# Shaping a nanobody against a YbaK domain

The target is a YbaK/aminoacyl-tRNA synthetase-associated domain-containing protein from Erysipelothrix.

Target sequence: MKNQYGQQITDLLHELNIEYREDHHEPIFSVEVEIPELPGPQIKYLLVKPKKTEHEFYLILAHDEKHPDLKDLQAQLGTKRLTFPTSEEMSELIGVEFGSLTAASVIADKNHEITVIVDEAINRDDTIGIHPNDNSITYTIAFKDLERYLDHLGYTPRYIPLLDKE

Starting nanobody: EVQLLESGGGLVQPGGSLRLSCAASGRTKGLYQMAWFRQAPGKERELVSEILDEDDTDYADSVKGRFTISRDNSKNTLYLQMNSLKPEDTAVYYCNAIHYTRFGWDDYWGQGTLVTVSS

This is the structural model for those sequences.
């Protein structure tokens, strides 16, 4: 299903005067899909929630090669056991069905149910790839401009050291 | 793309045991959560057990204490040890895995393995 918030993401980048490099590529659904060389560090997004909760989600930003230790993260957050939301929960929360999650997707989180978690290992002076909820388009922006985007929408990221399960 | 292949199903008497295996192959980096589901004749598919890592498991109430899920990441293999089997455990058992990447996630399903518990 097509994501209805993709244009809103692009429009907000323009409103905030955030410069970006735009790259078009084949849709990416797994790490094993060959993609063009993209600039900067490769960051992935995980959406998790404490078991048996509603309206409480954590969007995790981590380097693509890291396997975050969710049990350790649970302990640092003080939550119940972390699990993955269903596709129905994802669709209701941020309007994605599969495969289109990015930090910019919080624009769809009308009830502010998402807490943004950034791995402390990420260099905040570097760039990050996001997309307008279309996994065939990557926008490369400064990480600090992502922080401006999130701040504008009322999100203050928590910076937490994530252990790597390897 | 990831392929999941179940094995270990069969015919067993009530009170017996079986061990199911699910071998994952292909692009297995990024596999996070794995699970066993089952579907009995005439019923909807239901979650049996799921595992995030060796310490983070969960079970349907109907199988707690009898079934044990485990995974060997060095072999990319998921297991389900089924003890004290009952006729109501008769079903096709499916392996499921969630695969997260930089640009999203996907889930994968095996073809299933039949478990029949009858005298």
């Amino acid at each position: 299903m097509k994501n209805q918030y993709g244009q809103q993401i692009t429009d907000l980048l323009h409103e905030l005067n955030i410069e970006y490099r735009e790259d078009h590529h084949e849709p990416i659904f797994s790490v094993e899909v060959e993609i063009p060389e993209l600039p900067g560090p490769q960051i992935k997004y995980l959406l998790v929630k404490p078991k048996k909760t509603e309206h409480e989600f954590y969007l995790i930003l981590a380097h693509d090669e890291k396997h975050p230790d969710l049990k350790d993260l649970q302990a640092q957050l003080g939550t119940k056991r972390l699990t993955f939301p269903t596709s129905e929960e994802m669709s209701e929360l941020i309007g994605v069905e599969f495969g289109s999650l990015t930090a910019a997707s919080v624009i769809a989180d009308k009830n502010h149910e998402i807490t943004v978690i950034v791995d402390e290992a990420i260099n905040r002076d570097d760039t990050i790839g996001i997309h307008p909820n279309d996994n065939s388009i990557t926008y490369t922006i400064a990480f600090k401009d992502l922080e401006r985007y999130l701040d504008h929408l009322g999100y203050t990221p928590r910076y937490i050291p994530l252990l790597d399960k390897e | 793309e990831v392929q999941l292949l179940e094995s270990g199903g069969g015919l067993v008497q009530p009170g017996g045991s079986l061990r199911l295996s699910c071998a994952a192959s292909g692009r297995t980096k990024g596999l996070y959560q794995m699970a066993w589901f089952r579907q009995a004749p005439g019923k909807e598919r239901e979650l049996v057990s799921e595992i995030l890592d060796e310490d983070d498991t969960d079970y349907a109430d109907s199988v707690k204490g009898r079934f044990t899920i485990s995974r060997d990441n060095s072999k990319n293999t998921l297991y389900l040890q089924m003890n004290s089997l009952k006729p109501e455990d008769t079903a096709v058992y499916y392996c499921n895995a969630i695969h997260y990447t930089r640009f999203g996630w996907d889930d994968y399903w095996g073809q299933g393995t039949l478990v029949t518990v009858s005298s």

The target's site spans a loop around Ser30, a strand around Leu46 and a stretch around Phe84, with lysines and an arginine nearby. Both chains are numbered sequentially, without an antibody scheme. All structures and outcomes here are computed, and none comes from an assay.

Each step mutates the baseline, the best design so far. Mutated residues belong to the nanobody, and the partners they touch belong to the target.

## CDR1 and CDR3

Leu31 in CDR1 only grazes the target's His67. What does Leu31Ile do to the interaction? Nothing notable, in the prediction. Isoleucine finds no lasting partner, suggesting this position contributes little.

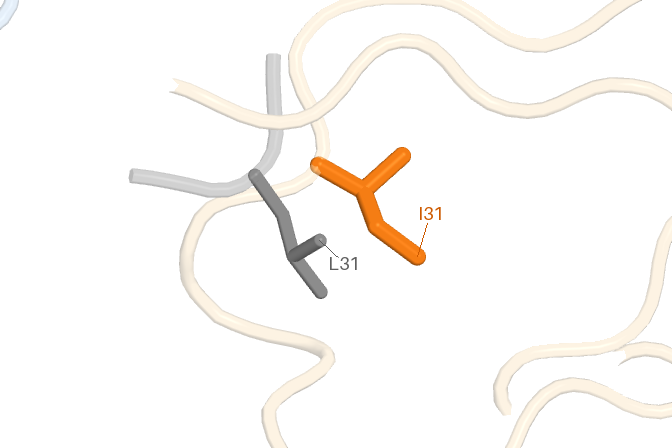
Leu31Ile, with no target residue near enough to draw; close-ups show old side chains in gray, new ones in orange and target residues in blue. Each close-up shows one of several predicted models, with close polar atoms joined by dashes; the discussion ignores those that don't recur across predictions.

Tyr32 rests against His67, Pro68 and Phe84, and Trp105 in CDR3 against Met90 and Phe98. Are Tyr32Glu and Trp105Arg likely to strengthen binding? Yes, likely, and both join the baseline. The new glutamate keeps Phe84. The arginine keeps Met90 and hydrogen-bonds to the Pro85 backbone, while its own backbone pairs with Gly99. These polar links may help, but the mutations share the credit.

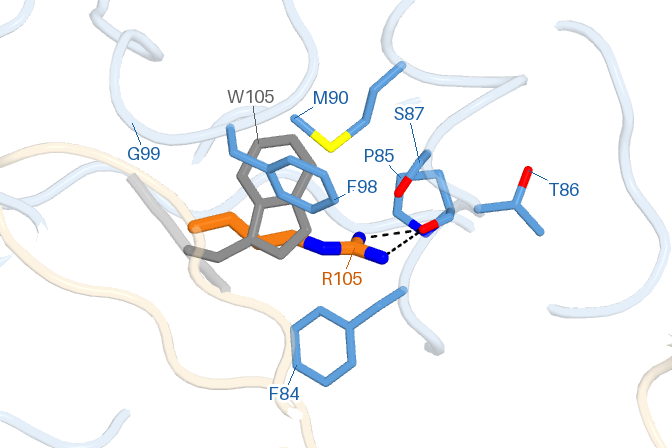
Trp105Arg beside the target's Pro85, Met90, Phe98 and Gly99.

Gly104 skims Gly99, Ser100 and Leu101. What does Gly104Val do to predicted affinity? It leaves it about the same. Valine reaches Ile28 and Ser30, but salt bridges to the target's Lys71 disappear, perhaps offsetting that gain.

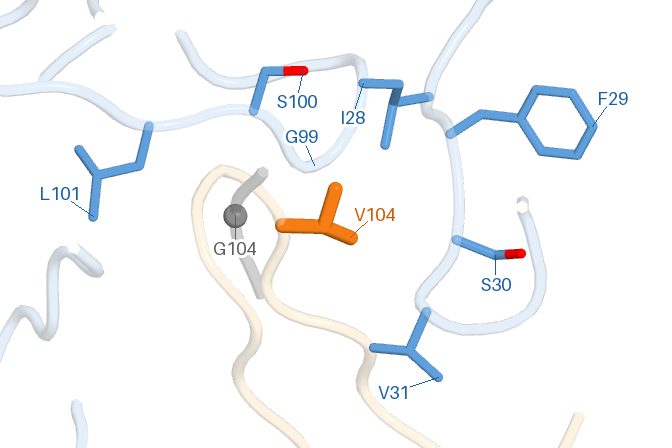
Gly104Val with the target's Ile28, Ser30 and Gly99.

Ile98 brushes Phe84, and Gly104 remains in light contact. Is a variant with Ile98Leu and Gly104Tyr likely to gain or lose affinity? Likely to lose it. Leucine meets Phe84 and tyrosine meets Phe29 and Gly99, yet the nanobody's Arg102 and Phe103 lose backbone hydrogen bonds. The pair may displace CDR3.

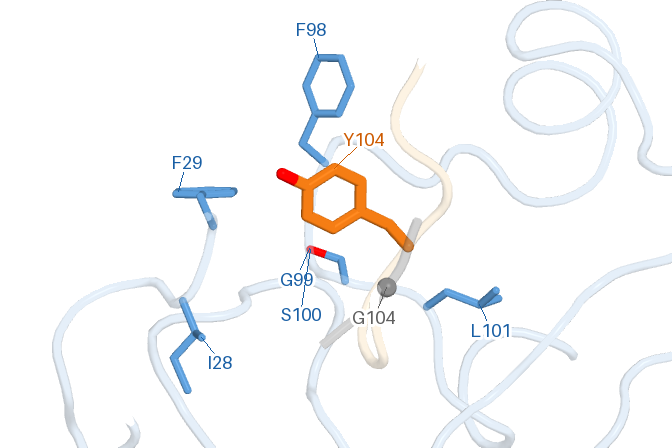
Gly104Tyr near the target's Phe29 and Gly99.

## Around Phe84 and the strand

Gln33 hydrogen-bonds to Thr83 and lies against Phe84. Would Gln33Met boost affinity? The prediction says yes, and it enters the baseline. Methionine gives up the hydrogen bond but keeps Phe84, which the nanobody's Ile98 now also contacts. That aromatic ring probably prefers a nonpolar neighbor to an amide.

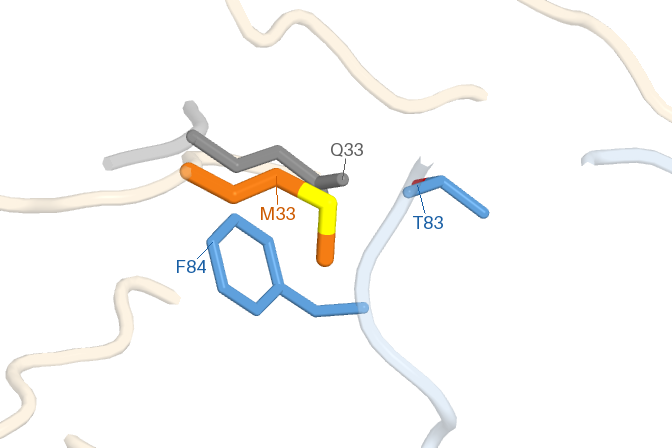
Gln33Met beside the target's Thr83 and Phe84.

Tyr100 touches Tyr45, Leu46, Phe84 and Leu101 and hydrogen-bonds to the Leu47 backbone, while Asp107 contacts Phe98. Would Tyr100Gln and Asp107Gln make the binder better? Probably not; it looks far worse. Gln100 keeps Leu46 and bonds to the Tyr45 backbone but loses Phe84, and Gln107 merely skims Ser87. Lost hydrophobic coverage is a plausible cause.

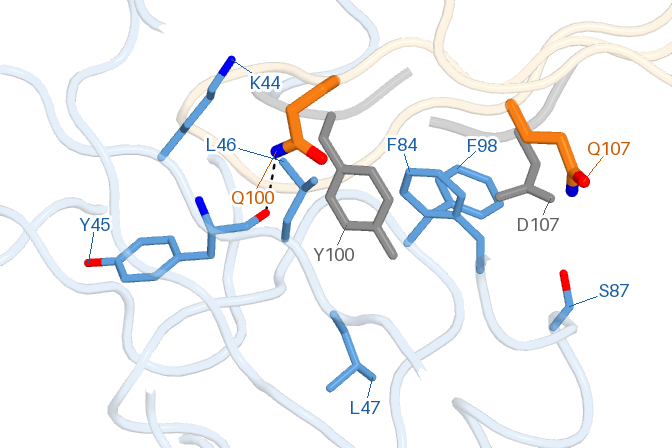
Tyr100Gln and Asp107Gln with the target's Tyr45, Leu46, Phe84 and Phe98.

Leu52 in CDR2 leans on Phe84, and Gly104 still has little contact. What do Leu52Ile and Gly104Phe do to the interaction? They are predicted to tighten it, and both carry forward. Isoleucine retains Phe84, phenylalanine covers Phe29, Ser30 and Gly99, and the nanobody's Glu50 gains a salt bridge to Arg81. Tyrosine reached similar partners in a design that fared worse, so the ring alone is an incomplete explanation.

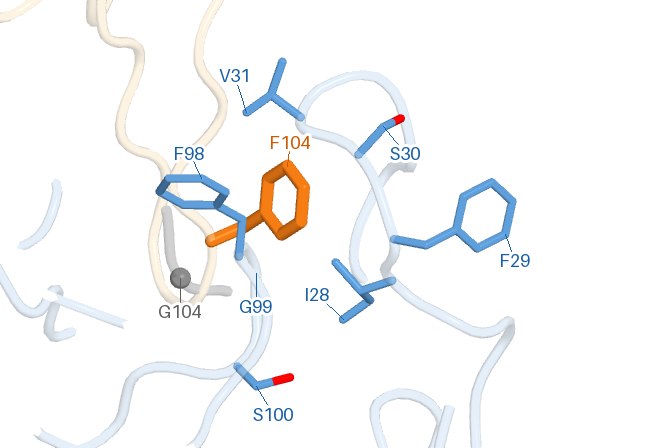
Gly104Phe near the target's Phe29, Ser30 and Gly99.

Ile52 now sits against Phe84, while Thr57 brushes Arg81. Are Ile52Phe and Thr57Gln likely to strengthen binding? No, they probably weaken it. Phenylalanine adds Leu70, Thr83 and Lys165, and the Gln57 backbone bonds to Arg81. However, the nanobody's Glu50 trades Arg81 for Lys51, hinting that the added bulk shifts CDR2 unfavorably.

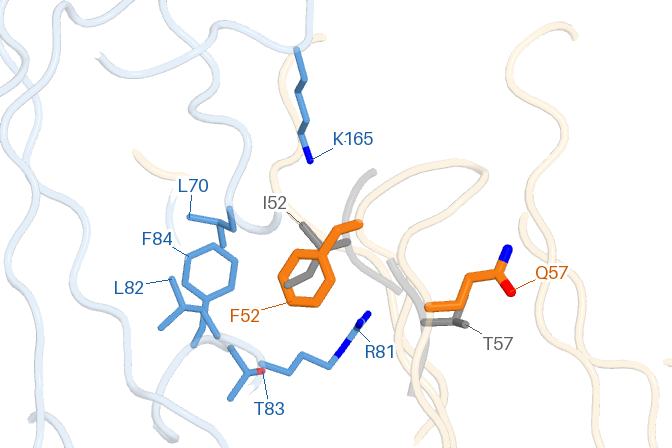
Ile52Phe and Thr57Gln among the target's Leu70, Arg81, Thr83 and Phe84.

The nanobody's Arg27 touches the target's Glu32, while its own Glu32 pairs with Lys44 and contacts Leu46 and Phe84. Tyr100 lies along the strand, and Asp107 grazes Ser87. What do Arg27Asn, Glu32Gln, Tyr100Ser and Asp107Gly do to predicted affinity? They reduce it. Asn27 keeps its partner, but Gln32 retains only Phe84, Ser100 hardly reaches the strand, and Gly107 has no stable contact. The lost salt bridge and lost packing could both matter.

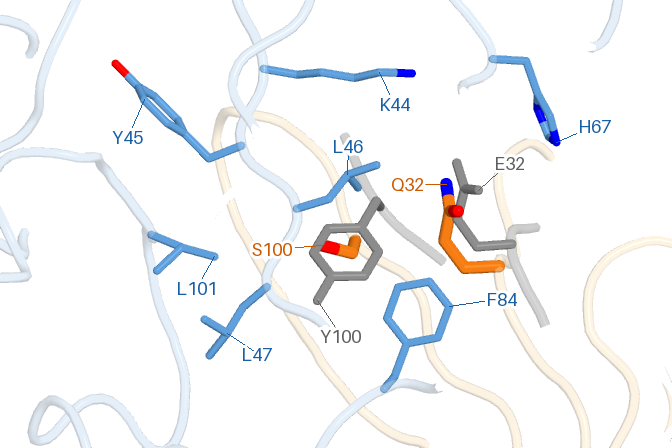
Tyr100Ser and Glu32Gln with the target's Lys44, Tyr45, Leu46 and Phe84.

## Charged contacts and the middle of CDR3

Asp53 forms a salt bridge with Lys165, Tyr100 spans the strand and Phe84, Arg105 holds Pro85 and Met90, and Tyr108 skims Val31. Are Asp53Gly, Tyr100Phe, Arg105His and Tyr108His likely to gain or lose affinity together? Likely to lose it. Gly53 and His108 lack steady partners, Phe100 keeps only Leu46, and His105 only Met90. The missing hydrogen bonds to the target's Leu47 and Pro85 may contribute.

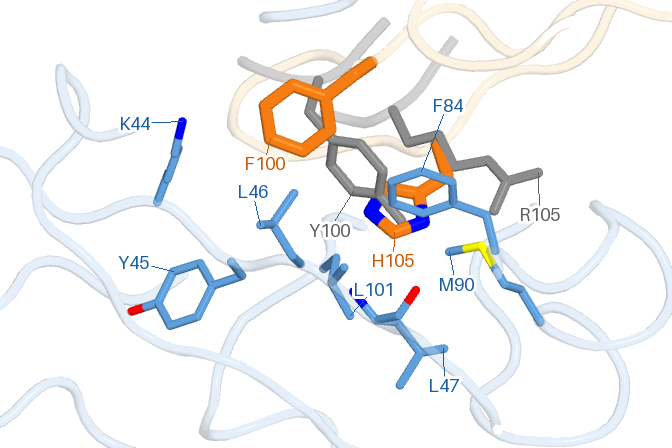
Arg105His and Tyr100Phe near the target's Leu46, Leu47, Phe84 and Met90.

Arg27 still meets the target's Glu32, and Arg102 touches Ile35 and Lys44 and hydrogen-bonds to Gln42. Would Arg27Glu and Arg102His boost affinity? No, predicted affinity stays about level. Glu27 brings like charges together, while His102 keeps Ile35 and bonds to Asp64 and the Tyr45 backbone. The effects may cancel, or both may be small.

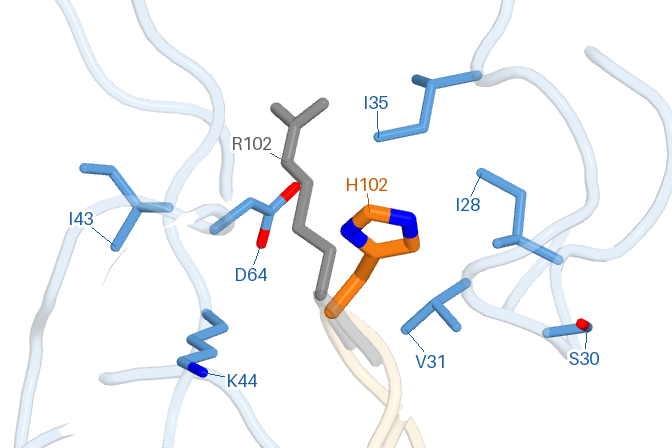
Arg102His with the target's Ile35, Lys44 and Asp64.

Asp55 engages Lys71 and Lys165, and Asp56 engages Lys71 and Arg81. Arg102 and Arg105 hold Gln42 and Pro85. Would Asp55Asn, Asp56Arg, Arg102Ser and Arg105His make the binder better? Probably not; it looks much worse. The complex cannot be modelled reliably, so the new contacts are unknown. Replacing acids with neutral and positive groups beside a basic patch is one possible cause.

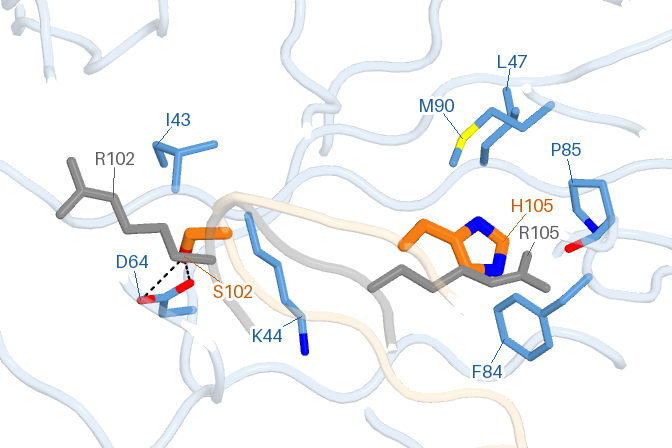
Arg102Ser and Arg105His with the target's Lys44, Asp64, Pro85 and Met90.

Asp53 and Asp55 both pair with Lys165, Ile98 contacts Phe84, and Asp107 brushes Ser87. What do Asp53Ser, Asp55Glu, Ile98Val and Asp107Tyr do to the interaction? They are expected to loosen it. Ser53 and Glu55 lose the salt bridges, and the shorter Val98 loses Phe84. Tyr107 reaches Thr86 and Ser87 and bonds to the Pro85 backbone, apparently at the expense of the nanobody's Arg105.

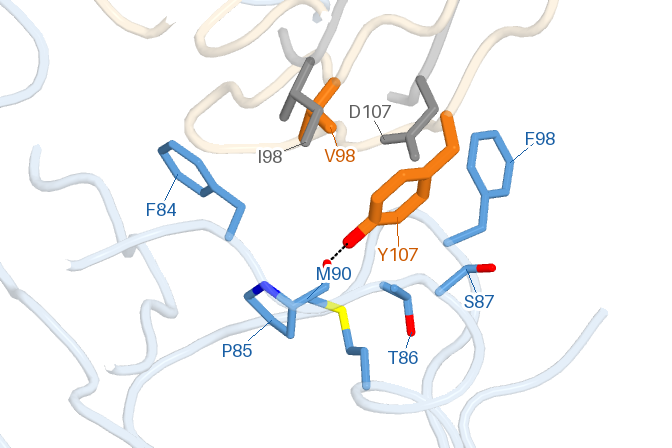
Asp107Tyr and Ile98Val near the target's Phe84, Pro85, Thr86 and Ser87.

With Asp53 on Lys165 and Tyr100 across the strand and Phe84, are Asp53Ser and Tyr100Ile likely to strengthen binding? No, they are probably neutral. The Lys165 salt bridges and the Leu47 hydrogen bond vanish, so neither seems essential. Unlike glutamine, serine and phenylalanine here, isoleucine keeps both Leu46 and Phe84, which may be what counts.

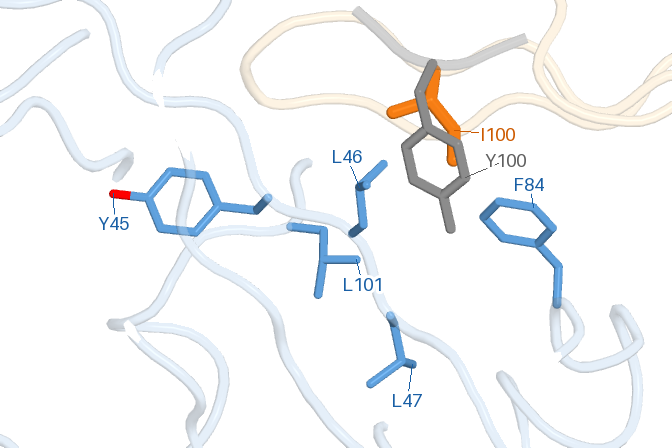
Tyr100Ile beside the target's Leu46 and Phe84.

## The Ser30 loop and Arg81

Asp56 contacts Lys71 and pairs with Arg81, while Phe104 covers Phe29, Ser30 and Gly99. What do Asp56Glu and Phe104Ile do to predicted affinity? They lower it. Glutamate keeps only Lys71, and isoleucine touches only Ile28. The nanobody's Glu50 also releases Arg81, so weaker charge pairing there may be responsible.

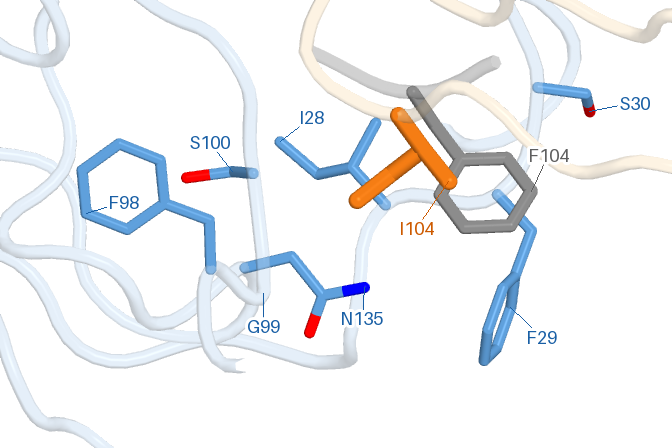
Phe104Ile near the target's Ile28, Phe29 and Ser30.

His99 touches Val31, Thr101 skims Lys44 and Asp64, Arg102 holds Ile35, Gln42 and Lys44, and Phe104 lies on the Ser30 loop. Are His99Ala, Thr101Arg, Arg102Tyr and Phe104Val likely to gain or lose affinity together? Likely to gain it, and they join the baseline. Ala99 keeps Val31. Arg101 forms a salt bridge with Asp64 and bonds to the Val31 backbone. Tyr102 contacts Ile28 and Ile35, with backbone bonds to Tyr45 and Asp64, and Val104 nestles against Ile28, Ser30 and Val31. Valine alone was neutral earlier, so the gain may depend on its new neighbors.

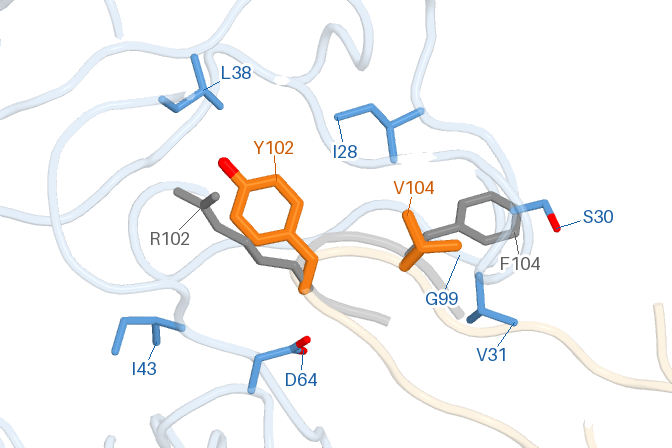
Arg102Tyr and Phe104Val among the target's Ile28, Ser30, Val31 and Asp64.

## What this target wants

That design is the best overall, predicted to be far better than the start and to have a confidently modelled interface.

Final nanobody: EVQLLESGGGLVQPGGSLRLSCAASGRTKGLEMMAWFRQAPGKERELVSEIIDEDDTDYADSVKGRFTISRDNSKNTLYLQMNSLKPEDTAVYYCNAIAYRYFVRDDYWGQGTLVTVSS

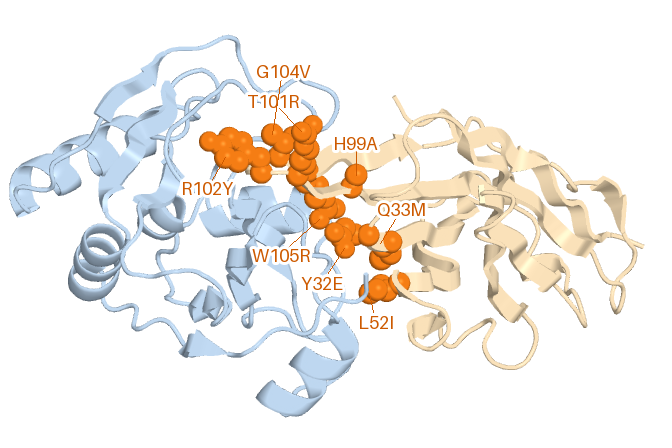
The final complex, with the target pale blue, the nanobody pale orange and changed side chains as orange spheres.

The predictions favor nonpolar side chains around the target's Phe84, supplied by the nanobody's Met33, Ile52 and Ile98. Only methionine's benefit was isolated. Position 100 seems to need a hydrophobic side chain reaching both Leu46 and Phe84, such as tyrosine or isoleucine.

They also favor complementary charges: the nanobody's Glu32 facing Lys44, its Glu50, Asp56 and Asp58 facing Arg81, and its Arg101 facing Asp64. In CDR3, Tyr102 and Val104 cover the target's Ile28 region, while Arg105 reaches the Pro85 backbone.

Designs fare worse with glutamine or serine at 100, phenylalanine at 52, histidine at 105, or replacements for Asp55 and Asp56. Each came with other mutations, so these are tentative things to avoid.